# Nanobody mutations against a putative Se/S carrier protein-like domain

The target is the putative Se/S carrier protein-like domain-containing protein from Eubacteriales.

Target sequence: MKNYYILFANYTEGLLLHDLLKANGHKARISPTPRTIQGSVPCGMSLLVKEEDIEGVKACIEENKAVYHDIVETECLIKSDRNKFC

Starting nanobody, numbered sequentially along the chain: QVQLVESGGGLVQAGGSLRLSCAASGRISSDHDMAWFRQAPGKEREFVAAVFSDGSTFYADSVKGRFTISRDNAKNTVFLQMNSLKPEDTAVYYCAADEDGYISFHYDDYDYWGQGTQVTVSS

Predicted complex (target, then binder):
Amino acid sequence: MKNYYILFANYTEGLLLHDLLKANGHKARISPTPRTIQGSVPCGMSLLVKEEDIEGVKACIEENKAVYHDIVETECLIKSDRNKFC
Amino acid sequence: QVQLVESGGGLVQAGGSLRLSCAASGRISSDHDMAWFRQAPGKEREFVAAVFSDGSTFYADSVKGRFTISRDNAKNTVFLQMNSLKPEDTAVYYCAADEDGYISFHYDDYDYWGQGTQVTVSS
């Protein structure tokens, strides 16, 4: 099963997006960002979205022009080492 | 039956430290992610910190660098070490869990709450 991590530059972007998704009935969870996909993003927190929910979440983001950094697809839940937190 | 019991609160001078504990029982296990929230008088409960089942942690900006969340899975207990305390940290502190073990910034997404422990930081 594929999982999707929505990355954001800081705590505020993540909080706003999480609020928006909740207000529109979309499921997303706070999750540590796996080190292998965090790259240069300073915030080690992300929103985790399951494969079955991702298309609705993307549509909500587009309709509301929500701010985020990237959406990364993974084949499974990646066990993170130490993440750099916001 | 699920129970969450906080302890360790008290009165402390600004700059001081306290260590809170949250003992979990029932269906709440090491597989559940756990969170601390706090509620100051006249305000809603606000997110403080979370510890994930994989040991990762996450903190609200207002406490980052001063608070440390940890867990002892053998005792099914979560801790919040609070250092460099400020008067604005004065609140009732709650631990929380979701039935499915997930974390949210929103307090109304959690099914289980402890009764809370008062933390008062004097200036």

All structures and binding effects here are predicted by computation, not measured in a laboratory.

## F to Y at position 52 and F to W at position 58

Q: In the binder's CDR2, F52 rests on target I30, S31 and P32, and F58 on target Y11 and M45. What happens when they become Y and W?

A: Predicted binding is reduced, so the starting design remains the parent sequence. The variant has no reliable pose. An added hydroxyl or a larger ring may fit poorly here, but the two effects cannot be separated.

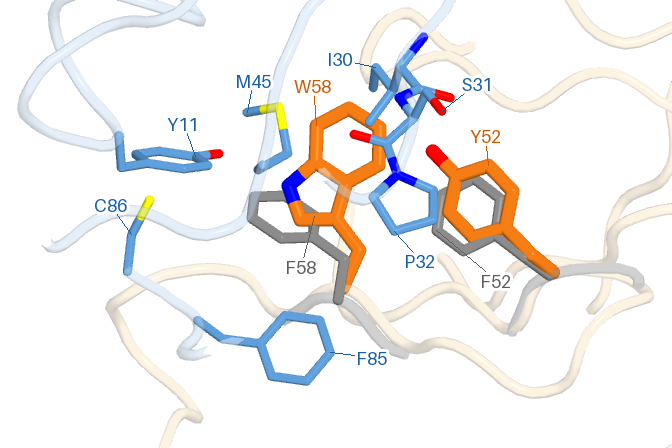
F to Y at 52 and F to W at 58, overlaid on the parent's pose (old side chains gray, new orange), with target Y11, I30, P32 and M45 in blue. The close-ups each come from a single predicted structure, whose polar contacts are dashed; the text counts only contacts that most of the models share.

## S to L at position 56

Q: The binder's S56, in CDR2, touches target P32. How does leucine do there?

A: It comes out ahead in the prediction and joins the parent sequence. L56 reaches target R82 and K84 as well as P32, probably because a longer nonpolar side chain can lie against their hydrocarbon stems. The pose shifts, loosening some packing elsewhere, while binder F52 meets target F85 and binder D54 forms a salt bridge with target R82.

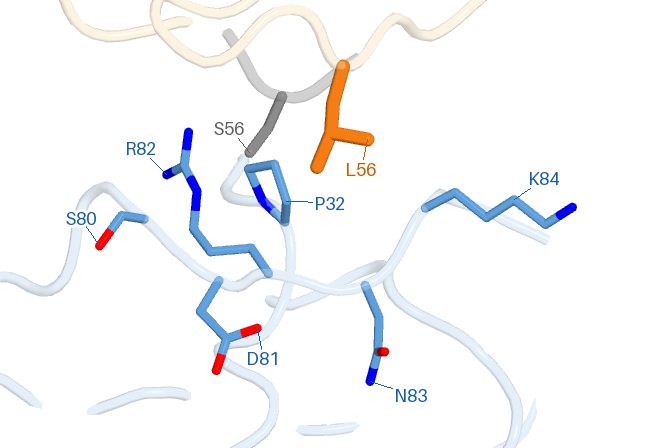
S to L at 56, with target P32, R82 and K84.

## Y to R at position 102

Q: In CDR3, binder Y102 lies against target R29 and L48. What does arginine do in its place?

A: The calculation strongly disfavors it, and Y102 stays. No dependable pose emerges. A likely reason is repulsion between the new positive charge and target R29, with K27 and K50 also nearby.

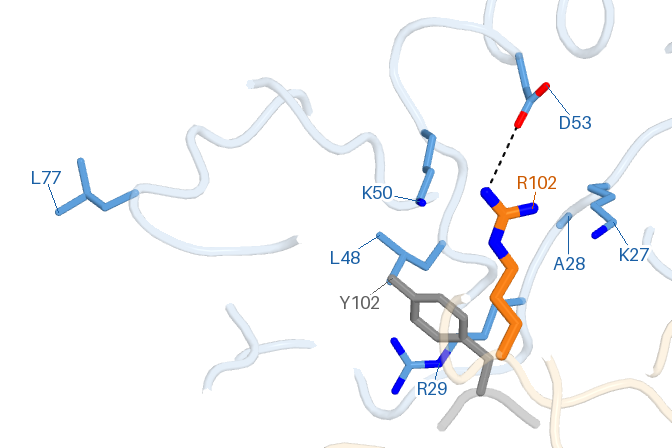
Y to R at 102, with target K27, R29, L48 and K50.

## H to Q at position 106

Q: Binder H106, in CDR3, sits against H18 and K22 on a target helix and hydrogen-bonds to its D19. How does glutamine compare?

A: This mutation is expected to hurt and is dropped. Q106 keeps only the K22 contact. Glutamine can form hydrogen bonds too, but the rigid histidine ring seems better shaped to meet H18 and D19 together.

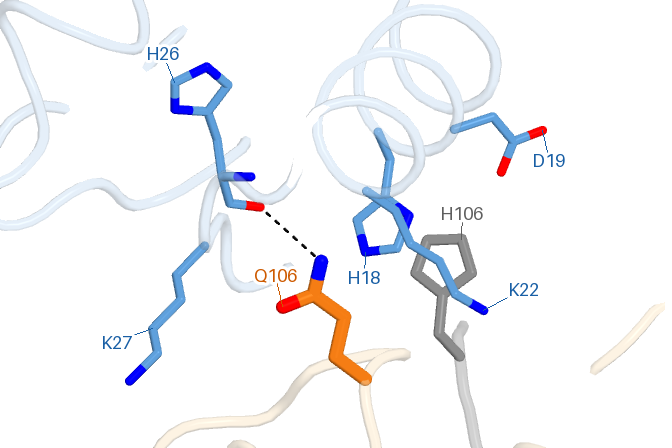
H to Q at 106, with target H18, D19 and K22.

## I to L at position 103

Q: Binder I103, in CDR3, pairs backbone to backbone with I30 on a target strand and also packs against it. What if it becomes its isomer, leucine?

A: The variant falls far behind in the prediction, so isoleucine stays. Its pose is uncertain. Isoleucine branches right next to the backbone, which suits an extended strand, and moving that branch may spoil both pairing and fit.

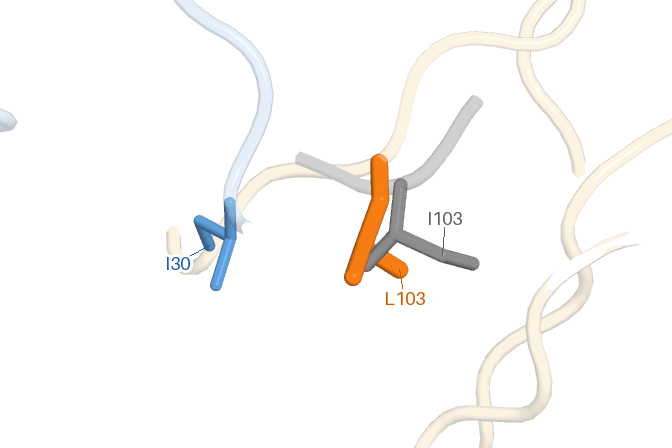
I to L at 103, with target I30.

## Y to G at position 102

Q: What if binder Y102 becomes glycine, removing the ring that lies on target R29 and L48?

A: Predicted binding is improved, and G102 enters the parent sequence. Glycine only grazes target R29, I30 and L48, and some packing by binder F52 and F105 is lost. However, binder D98 now forms a salt bridge with target R29, and binder D100 with target K27 and K50. The extra room or flexibility probably lets these acids reach the positive patch.

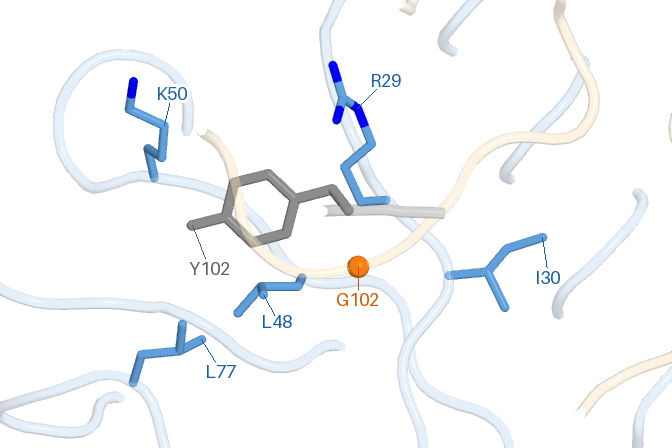
Y to G at 102, with target R29, I30, L48 and K50.

## D to H at position 98

Q: Binder D98, in CDR3, makes a salt bridge with target R29. What is the effect of histidine?

A: It is disfavored by the calculation and set aside. H98 still touches and hydrogen-bonds to R29, but the salt bridge goes, as does the one between binder D100 and target K27. A mostly neutral ring appears to be a poor substitute for negative charge here.

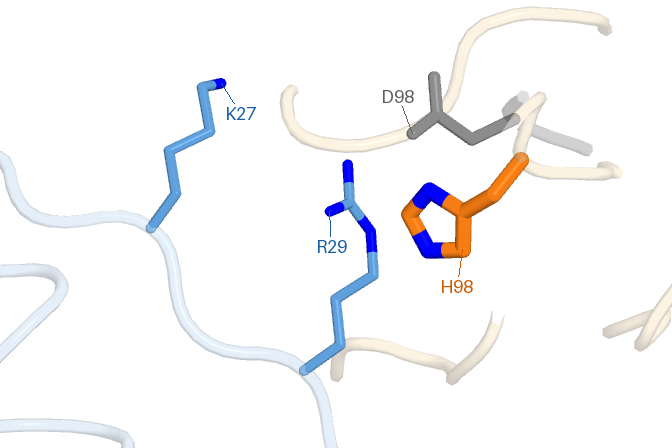
D to H at 98, with target K27 and R29.

## S to L at position 104

Q: Binder S104, in CDR3, only brushes target H18 and R29. How does a larger, nonpolar leucine fare?

A: Predicted binding is sharply reduced, and serine is kept. The variant cannot be placed with confidence. Position 104 sits between I103 and F105, which both contact target I30, so added bulk may push them out of place.

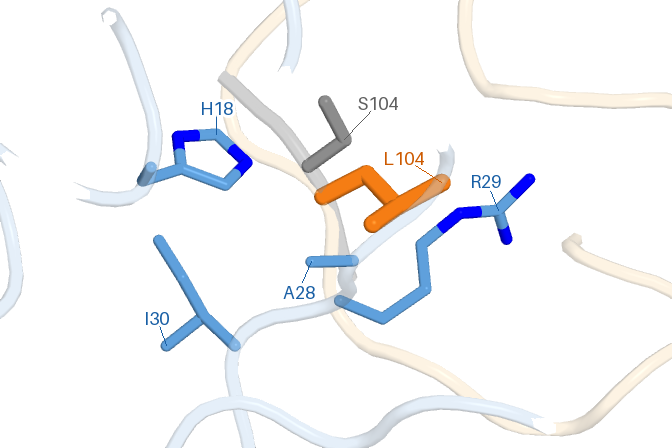
S to L at 104, overlaid on the parent's pose, with target H18, R29 and I30.

## I to Y at position 103

Q: Binder I103 meets target I30 through both backbone and side chain. What does tyrosine do there?

A: It is expected to hurt a great deal, leaving the parent sequence as it was. As with leucine, there is no reliable pose. Tyrosine also lacks a branch next to the backbone, and its ring may be too large.

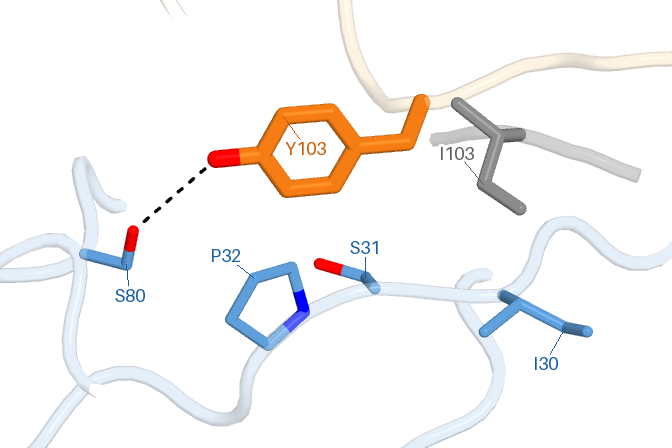
I to Y at 103, with target I30, S31 and P32.

## H to N at position 32 and D to E at position 109

Q: Binder H32, in CDR1, has no lasting target contact. Binder D109, in CDR3, makes a salt bridge with target K22 and a backbone hydrogen bond to target R29. What follows when they become N and E?

A: The calculation favors the pair, and both carry forward. N32 also makes no steady contact, while E109 keeps those bonds and adds a salt bridge with R29. Binder F52 and F58 also gain packing on target I30. Glutamate's longer reach is a plausible explanation, though neither mutation is tested alone.

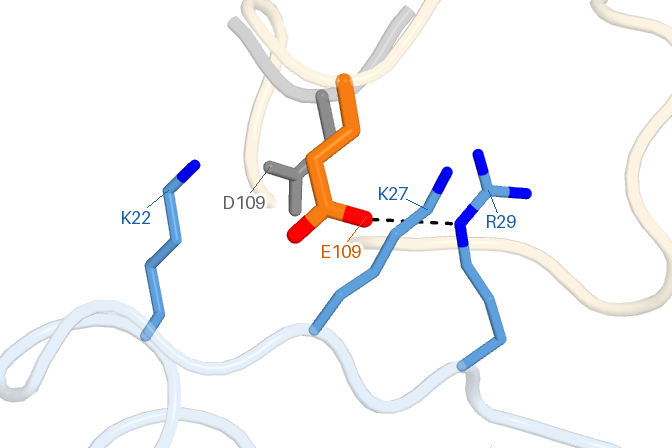
D to E at 109, with target K22, K27 and R29.

## L to F at position 56

Q: Binder L56 lies across target P32, R82 and K84. How does phenylalanine compare?

A: It comes out far behind in the prediction, so leucine remains. F56 keeps P32 and K84 but loses R82, and binder F52 and F58 slip off target I30. Taken with serine, this suggests a site that suits a medium aliphatic side chain better than a small polar one or a broad ring.

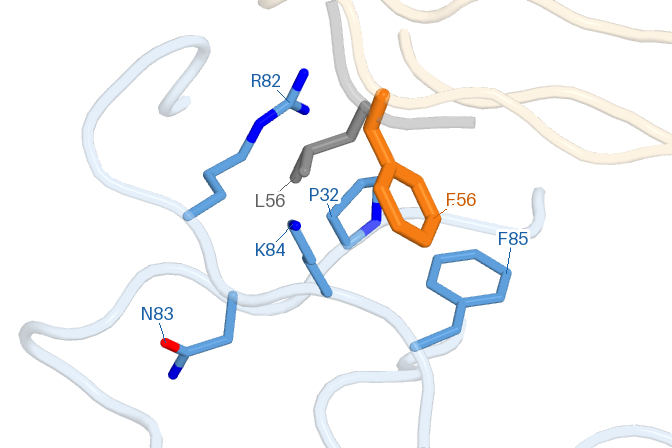
L to F at 56, with target P32, R82 and K84.

## D to G at position 54 and I to V at position 103

Q: Binder D54, in CDR2, forms a salt bridge with target R82, and binder I103 pairs with and packs against target I30. What if they become G and V?

A: Predicted binding is greatly reduced, and neither mutation is kept. G54 has no steady contact, and V103 holds the backbone bond but loses the packing on I30. Either the missing charge or the shorter side chain could be responsible, or both.

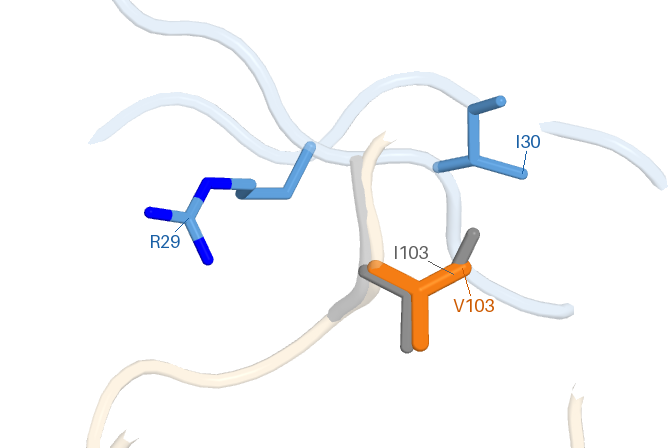
I to V at 103, with target R29 and I30.

## G to P at position 101

Q: Binder G101, in CDR3, makes only glancing contact with target R29, L48 and L77. What does rigid proline change?

A: Predicted binding is essentially unchanged, and the parent sequence keeps glycine. P101 settles against L48 and L77, while binder D100 loses a salt bridge with target R29. The gain and loss may roughly cancel.

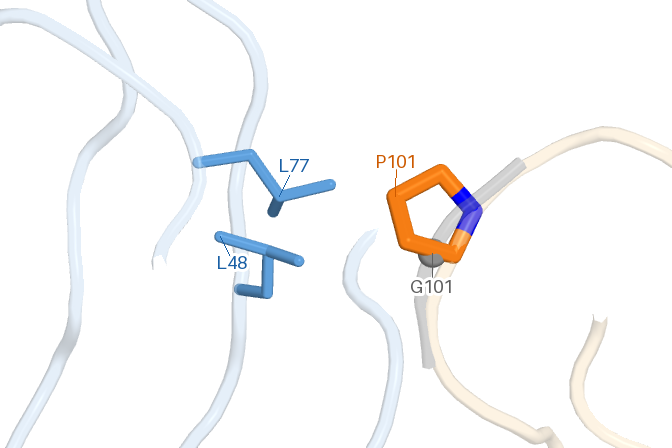
G to P at 101, with target L48 and L77.

## D to Q at position 54

Q: Binder D54 pairs with the positive charge of target R82. How does neutral glutamine do?

A: The variant is strongly disfavored by the calculation and is dropped. Q54 hydrogen-bonds to the backbone of R82, which apparently cannot make up for the salt bridge. Binder F58 also loses its packing on target I30 and M45.

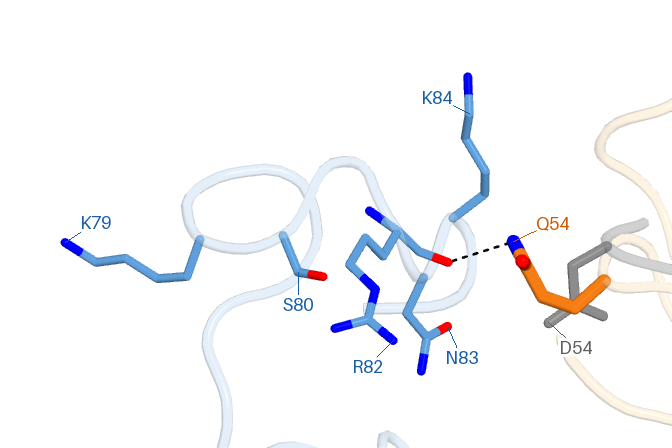
D to Q at 54, with target K79, R82 and K84.

## I to L at position 103 and E to Q at position 109

Q: Binder I103 pairs with target I30, and binder E109 forms salt bridges with target K22 and R29. What happens with L and Q in their places?

A: Together they are expected to hurt badly, and both are discarded. The pose is uncertain. L103 alone had a similar effect in an earlier parent sequence, so this says little about removing the charge at 109.

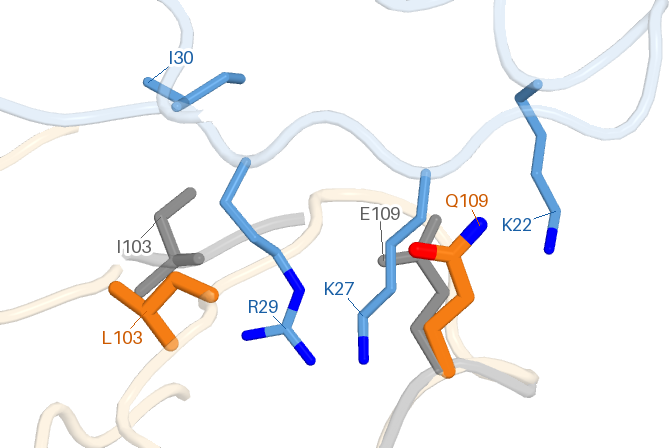
I to L at 103 and E to Q at 109, overlaid on the parent's pose, with target K22, R29 and I30.

## F to L at position 58

Q: Binder F58 now touches target Y11, I30, M45 and F85. What does leucine do there?

A: The mutation is expected to help and becomes part of the parent sequence. L58 keeps Y11 and F85 but gives up I30 and M45, so the contacts do not explain the gain. A smaller nonpolar side chain may simply fit with less strain.

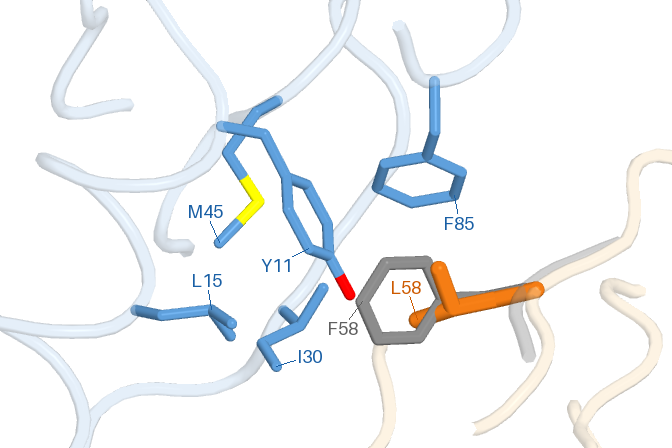
F to L at 58, with target Y11, I30, M45 and F85.

## D to N at position 54

Q: Asparagine has nearly the shape of aspartate, without its charge. How does it fare in place of binder D54, the salt-bridge partner of target R82?

A: It lands far behind in the prediction, and D54 stays. N54 only skims target P32 and the pose shifts, with binder L56 leaving target R82 and binder F52 leaving target F85. Together with the glutamine variant, this suggests that the charge anchors CDR2.

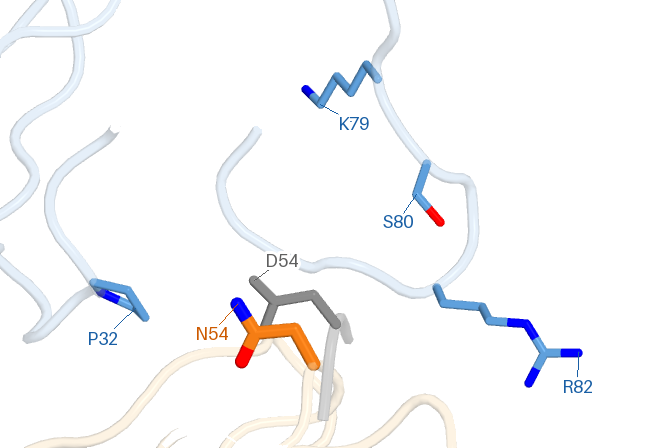
D to N at 54, with target P32, K79 and R82.

## The final design

The best design carries H to N at position 32, S to L at 56, F to L at 58, Y to G at 102 and D to E at 109. Its predicted binding is greatly improved over the start, and its interface is modelled with confidence.

Final sequence: QVQLVESGGGLVQAGGSLRLSCAASGRISSDNDMAWFRQAPGKEREFVAAVFSDGLTLYADSVKGRFTISRDNAKNTVFLQMNSLKPEDTAVYYCAADEDGGISFHYDEYDYWGQGTQVTVSS

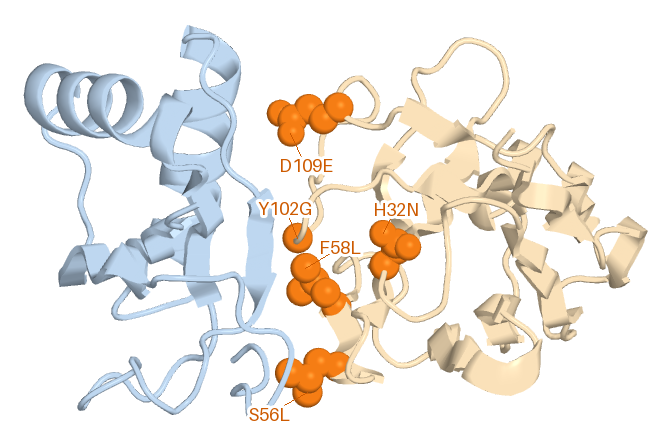
The final complex, with the target pale blue, the binder pale orange and the mutated side chains as orange spheres.

## What this target wants from a binder

The predictions favor a CDR3 that pairs backbone to backbone with target I30, using isoleucine at binder position 103. Beside it, they favor glycine at 102 and a small residue at 104, while 101 tolerates glycine or proline. Binder F105 covers target L15 and I30, though it is never varied, and histidine at 106 suits target H18 and D19.

They also favor acids facing the target's positive residues. Binder D54 meets target R82, D98 meets R29, D100 meets K27 and K50, D108 meets K22, and E109 meets K22 and R29. The evidence is most direct at 54 and 98.

In CDR2, the calculation prefers leucine at 56 against target P32, R82 and K84, and at 58 against target Y11 and F85, alongside the original F52. It advises against neutralizing D54 or D98, placing positive charge at 102, swapping I103 for leucine or tyrosine, and adding bulk at 104 or an aromatic ring at 56.